A minibinder against the putative isomerase YddE

The starting design is a helical minibinder of 70 residues that sits against a surface formed largely of loops on its target, the bacterial putative isomerase YddE. Every structure and every change in binding described here comes from computational prediction, and none is measured.

Target sequence: MTRTITVFLADAFTTEPGKGNRAGVVLDAEGLPDAAMRAVAALVGVSETAFLSPAPEGADYDLVQRYFTPEVEVPTCGHATIGSHFVRARALGMAHGRVRIMTGAGVLPVDLETVDGRLKVTMTQGAVAFTPPYGAEVREAILAGLGLGPGDLADGLPVQEVSTGHSKVMVPIRSVAVLDGLAPDMAALRALSREIGCNGYFVFVLNGGQDPCLTSGRMFAPAVGIDEDPVTGNGNGPCGAYLSRYGVLPDQPVVRYLGRQGVAMGSEGRIEVTVTRDSNGPHKVQVGGTAVEAGRLKIELSDDNGNISATIL

Starting binder sequence: SISDYVSEDFLEEILEAAVKLMREKGKTEDEAVRYLKRILYMYFGVSFRTLLALEEEIREALEEYEEEHR

Predicted complex (target, then binder):
């Protein structure tokens, strides 16, 4: 028995194929056994492949969505969600709406909107939380590990951990040239991360008013084997909450802006951050972006009594 | 504990992958534990502070899984 499927290659957070974060996308995984999804993900060989299937009859969600690396199933993946729902929405002619997906991390809303003729996919992050700003000793150690001095910090903005479900240390600096030239001491940052128990460091600049992106940022998490990440939702999202709390964003109930990341890695992406405020400050953060279809693969699956083979056609 | 962050099905999934790294790719136990920590960080939202606290439990789970699935 054979079945041919299409695997879309989607680059999230970009309009340029080969930039942003790539994901594989299978829009119709109905009836595929687990072994088939594993074989496809291994064959495609991108970091994550998303498989979309109809929800069971009577469910209070719209789709089942599963994610595989080449080696293992994982419960969810942000950029693969963005990429897959961009591809799906285009295929269905959806210009706006909400799709509820069942994942290994539970039911997640995925919001679709068309802005200036371009489709945008948005995910909602977790709870907003602020840790007290670091004192001078820890702040100076962070700066030294990043190759920065106190004079590089933006005035009036503290260095502190901020979370929208998965925290990062916010490091506001004043110069794009300094940001672009960062050569962190990864061994020092690994040691410091163990000492203070942080997830990683999001270093960013507020761009000038002519730049379509409000921020430019870089994310380093060497303690977990991620020297630098190209586009980080749980770096840019917490940054949005941070900018709201410290009065950098307009005093409006809902503010949207673009963040740039990944330039130093040759994988520039633009991530849209939406911050919603209530009487207590920033309380909801959403991250999203557009994507681009970078290619398609046709894969032939053979299922001979559970013996799955997969071949790129 | 690990079970506060990872269902049993996903835990078996990632432990099997980590054992394959040791058996098929010649990775050390330390390298397999680092792989598990990265997966937990990236996809399960486990903070680095939590991973530091769970490292012995992760290693023990890996060793037990490997023994049970020789």

The binder's first helix lays Phe10, Glu13 and Ala17 along the target loop from Val72 to Pro75. Its second helix reaches the same loop with Tyr43 and Phe44, while Tyr41 and Met42 meet a patch around target Ile226. From the third helix, Phe48, Arg49 and Leu52 face the target stretch from Ser193 to Asn199. This design is the current lead until a candidate improves on it.

The first candidate swaps phenylalanine 48 to valine in the binder's third helix, and it is predicted to perform better than the current lead. The phenylalanine ring touches target Ser193, Arg194, Cys198, Ala223 and Val224. Valine settles against a more compact group, Cys198, Asn199 and Ala223, and keeps the backbone hydrogen bond to Asn199. Binder Tyr41 also gains contact with target Ala221, so the smaller side chain may let its neighbours seat more closely. The swap is carried forward.

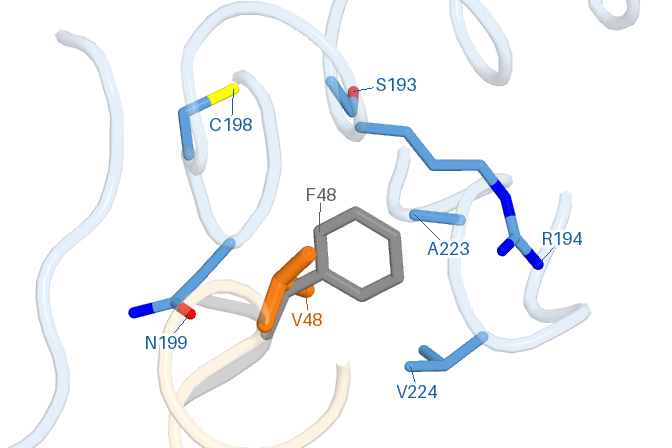
Binder phenylalanine 48 (gray) to valine (orange), with target Ser193, Arg194, Cys198, Asn199, Ala223 and Val224 in blue. Dashes in these pictures mark polar contacts in a single prediction; a bond that most other predictions lack is treated as absent in the text.

In comparison to the current lead, the binder carrying tyrosine 41 to glutamate in the second helix shows a large loss of predicted affinity. The tyrosine lies against target His166, Asn199, Ala221, Val224 and Ile226, with hydrogen bonds to Lys168 and the Asn199 backbone. With glutamate, the binder cannot be placed reliably. Trading a broad ring for a charge in this partly nonpolar site is a plausible cause. Tyr41 stays.

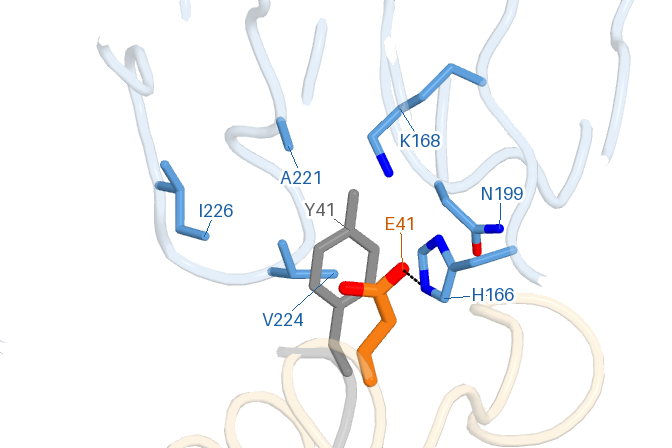
Binder tyrosine 41 to glutamate, with target His166, Lys168, Asn199, Ala221, Val224 and Ile226.

With phenylalanine 10 to tyrosine in the first helix, the modelled association seems to hold. Either ring rests on target Glu73, Val74, Pro75 and Gly104, and the added hydroxyl brings no evident benefit. Elsewhere, binder Glu55 gains a salt bridge to target Arg194, while binder Ala17 loses touch with target Val72. The current lead keeps Phe10.

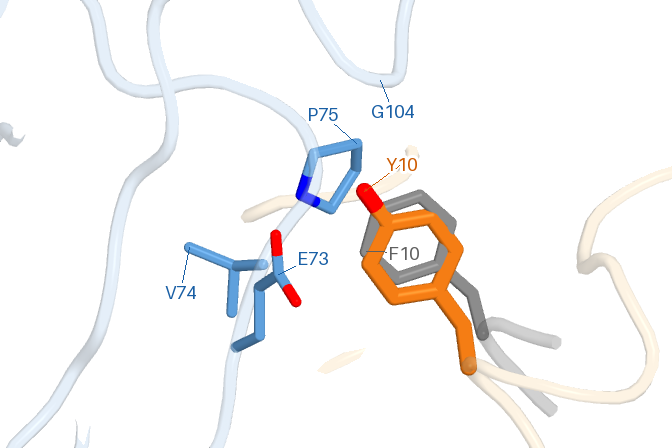
Binder phenylalanine 10 to tyrosine, with target Glu73, Val74, Pro75 and Gly104.

The form with glutamate 13 to phenylalanine, also in the first helix, is predicted to perform far worse than the current lead. The glutamate makes a salt bridge with target Arg38, lies against Val72 and Glu73, and hydrogen bonds to the Glu73 backbone. Phenylalanine can supply neither polar interaction, and this candidate has no dependable binding geometry. Those interactions appear to outweigh any repulsion from target Glu73, and Glu13 is retained.

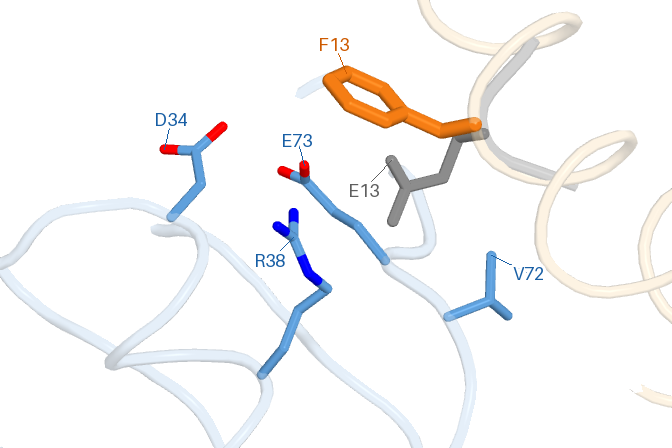
Binder glutamate 13 to phenylalanine, with target Asp34, Arg38, Val72 and Glu73.

The methionine 42 to leucine variant, altered in the second helix, is computed to perform on par with the current lead. Both side chains touch target Ile226, suggesting that either nonpolar shape serves. The bridge from binder Glu55 to target Arg194 appears again without a net gain, and the swap is not adopted.

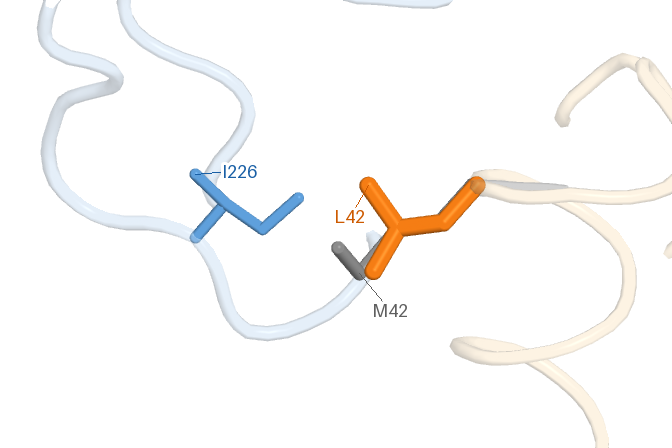
Binder methionine 42 to leucine, with target Ile226.

Compared with the current lead, the binder carrying arginine 34 to glutamate in the second helix shows a gain in predicted affinity. The arginine has no lasting contact with the target, whereas glutamate forms a salt bridge with target Arg190. Binder Glu55 also pairs with target Arg194, while binder Tyr41 loses its hydrogen bond to target Lys168. Because the Glu55 pairing has appeared before without benefit, the charge match with Arg190 is the likelier explanation. This candidate, with Val48 and Glu34, becomes the current lead.

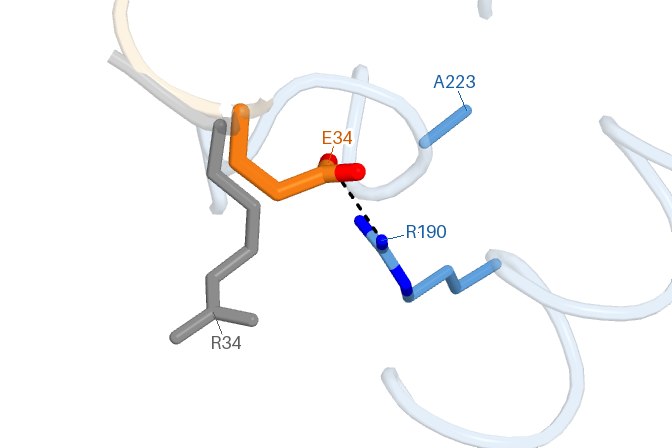
Binder arginine 34 to glutamate, with target Arg190 and Ala223.

With isoleucine 14 to asparagine in the first helix, the modelled association seems to deteriorate. In the current lead, isoleucine rests against target Val72. Asparagine only grazes Val72 and Glu73, and binder Ala17 loses its own contact with Val72. A polar amide is probably a poor cover for this nonpolar side chain, and Ile14 stays.

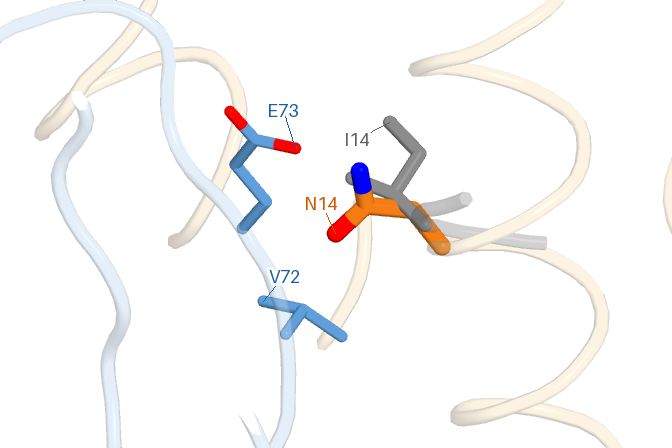
Binder isoleucine 14 to asparagine, with target Val72 and Glu73.

The phenylalanine 10 to isoleucine form is expected to perform worse than the current lead. Where the ring spans target Glu73, Val74, Pro75 and Gly104, isoleucine just brushes Glu73. Binder Ala17 parts from target Val72, and a salt bridge that the current lead makes between binder Arg49 and target Glu161 is lost. Since tyrosine is tolerated here, the site seems to need the reach and flat face of a ring. Phe10 remains.

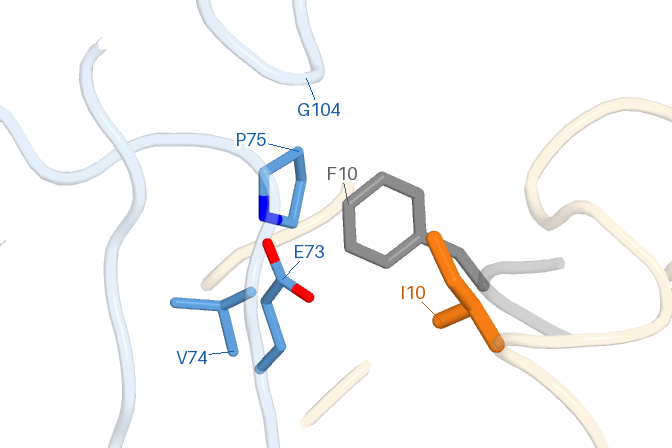
Binder phenylalanine 10 to isoleucine, with target Glu73, Val74, Pro75 and Gly104.

The tyrosine 41 to phenylalanine variant is predicted to perform on par with the current lead. The ring keeps the same target neighbours but gives up the hydrogen bond to the Asn199 backbone. Binder Arg38 gains contact with target Ile226, and binder Arg49 loses its bridge to target Glu161. Read alongside the glutamate swap, this suggests that the ring matters more than the hydroxyl. The current lead is unchanged.

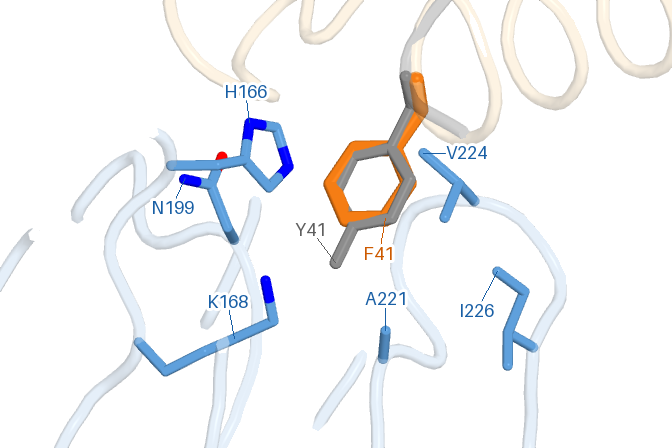
Binder tyrosine 41 to phenylalanine, with target His166, Lys168, Asn199, Ala221, Val224 and Ile226.

Relative to the current lead, the binder carrying arginine 38 to lysine in its second helix shows essentially no change in computed affinity. Arginine leans on target Val224, while lysine keeps the positive charge but only skims Val224, Gly225 and Ile226. The firmer contact apparently contributes little. The swap is set aside.

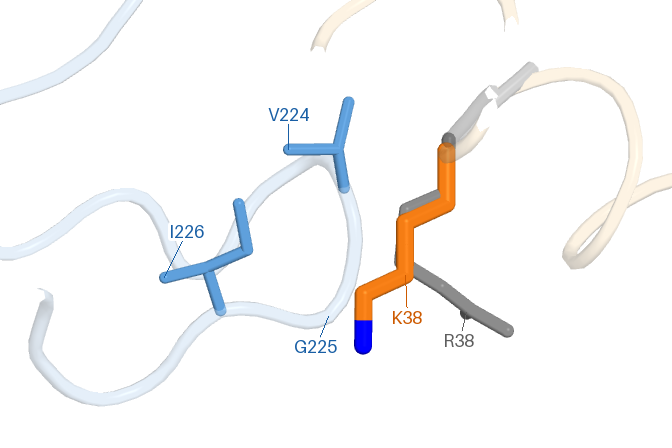
Binder arginine 38 to lysine, with target Val224, Gly225 and Ile226.

With glutamate 34 to proline, the binder's predicted association seems to weaken. The salt bridge to target Arg190 disappears, and proline finds no stable contact in its place. Lacking a backbone amide hydrogen, proline may also disturb the second helix. Glu34 is kept.

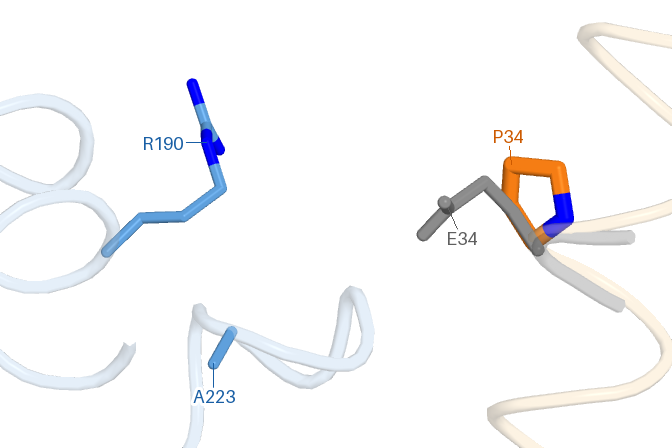
Binder glutamate 34 to proline, with target Arg190 and Ala223.

The form with leucine 52 to isoleucine in the third helix is modelled as performing on a par with the current lead. Both isomers lie against target Arg194, so this contact seems indifferent to where the side chain branches. Leu52 stays.

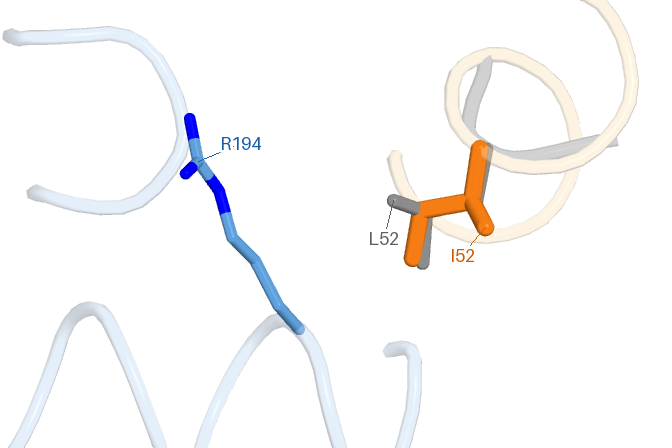
Binder leucine 52 to isoleucine, with target Arg194.

The valine 48 to isoleucine variant is expected to perform about as well as the current lead. Isoleucine preserves the contacts with target Cys198, Asn199 and Ala223, along with the backbone hydrogen bond to Asn199. The site appears to have room for an extra carbon, although it is less suited to the original aromatic ring. Val48 is retained.

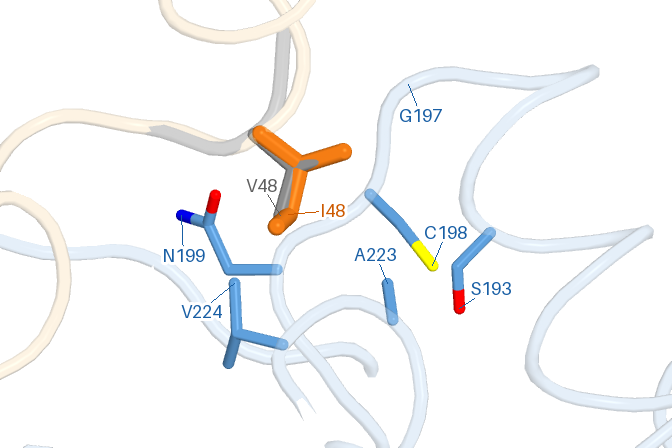
Binder valine 48 to isoleucine, with target Ser193, Gly197, Cys198, Asn199, Ala223 and Val224.

In comparison to the current lead, the binder carrying glutamate 34 to methionine shows a loss of predicted affinity. Methionine exchanges the salt bridge to target Arg190 for contact with target Val224. Binder Arg38 reaches target Ile226, binder Tyr41 regains its hydrogen bond to target Lys168, and binder Glu13 no longer sits close to the like charge of target Glu73, yet these changes do not compensate. Methionine suits helices well, so the missing negative charge is the simplest explanation that also covers arginine and proline. Glu34 remains.

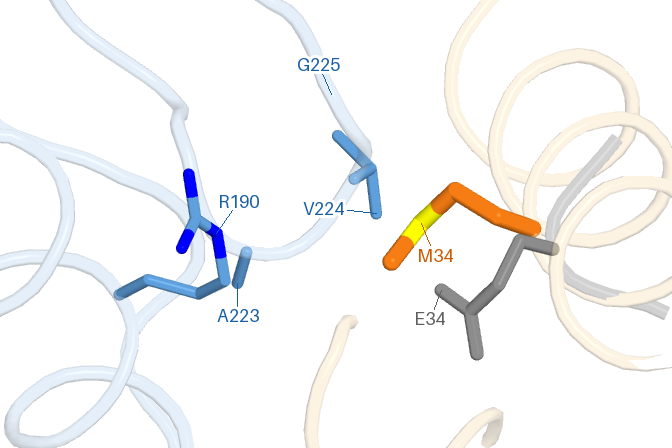
Binder glutamate 34 to methionine, with target Arg190, Ala223, Val224 and Gly225.

With tyrosine 35 to phenylalanine in the second helix, the computed association seems to hold. Tyrosine makes only glancing contact with target Glu71 and Val72, whereas phenylalanine rests more fully on Glu71. A nonpolar ring probably gains little from an acidic neighbour, and the swap is not carried forward.

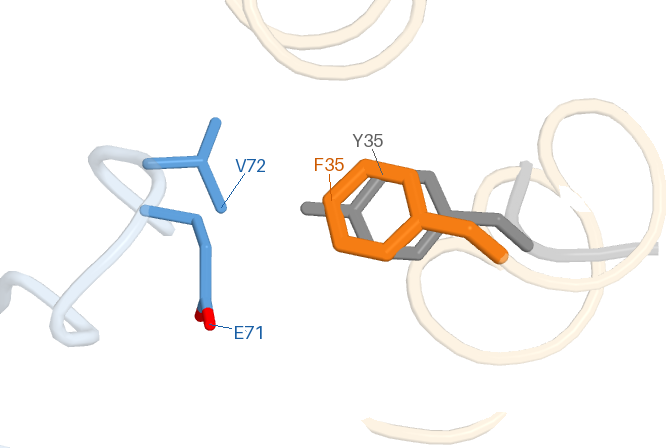
Binder tyrosine 35 to phenylalanine, with target Glu71 and Val72.

The isoleucine 14 to leucine form is predicted to perform on a par with the current lead. Leucine covers target Val72 as isoleucine does. Given the loss with asparagine, nonpolar character seems to count for more than exact shape here. Ile14 is left in place.

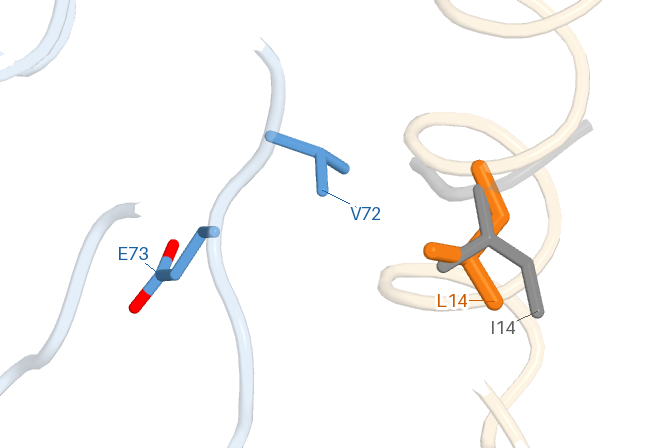
Binder isoleucine 14 to leucine, with target Val72 and Glu73.

The best design overall combines phenylalanine 48 to valine with arginine 34 to glutamate. It is predicted to bind far better than the starting design, and its interface is modelled with confidence.

Final binder sequence: SISDYVSEDFLEEILEAAVKLMREKGKTEDEAVEYLKRILYMYFGVSVRTLLALEEEIREALEEYEEEHR

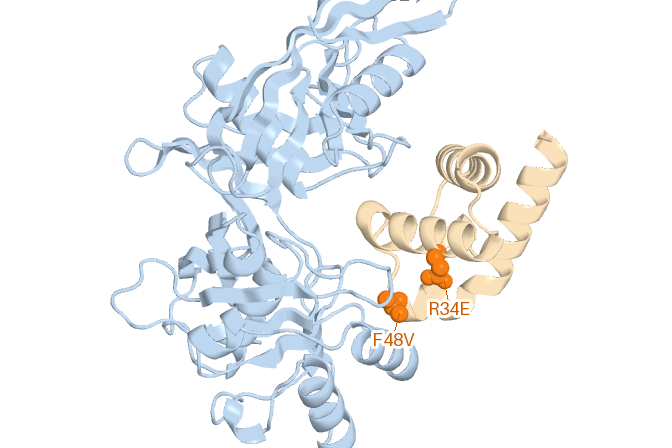
The final complex, with the target in pale blue, the binder in pale orange and the swapped binder side chains Glu34 and Val48 as orange spheres.

The predictions favor a binder with aromatic rings at position 10, over the target loop around Val74 and Pro75, and at position 41, among target His166, Asn199, Val224 and Ile226. Phenylalanine or tyrosine serves at either. They also favor glutamates at binder positions 13 and 34, facing target Arg38 and Arg190 respectively. Aliphatic side chains complete the fit, with valine or isoleucine at position 48 against target Cys198 and Ala223, and isoleucine or leucine at position 14 over target Val72. Binder positions 35, 38, 42 and 52 accept the conservative swaps tried, without gain.

The swaps most to be avoided, judging by predicted binding, are glutamate in place of the ring at binder position 41 and phenylalanine in place of the glutamate at 13. The predictions also disfavor isoleucine at 10, a polar amide at 14, a bulky ring at 48, and arginine, proline or methionine at 34, none of which offers target Arg190 an opposite charge.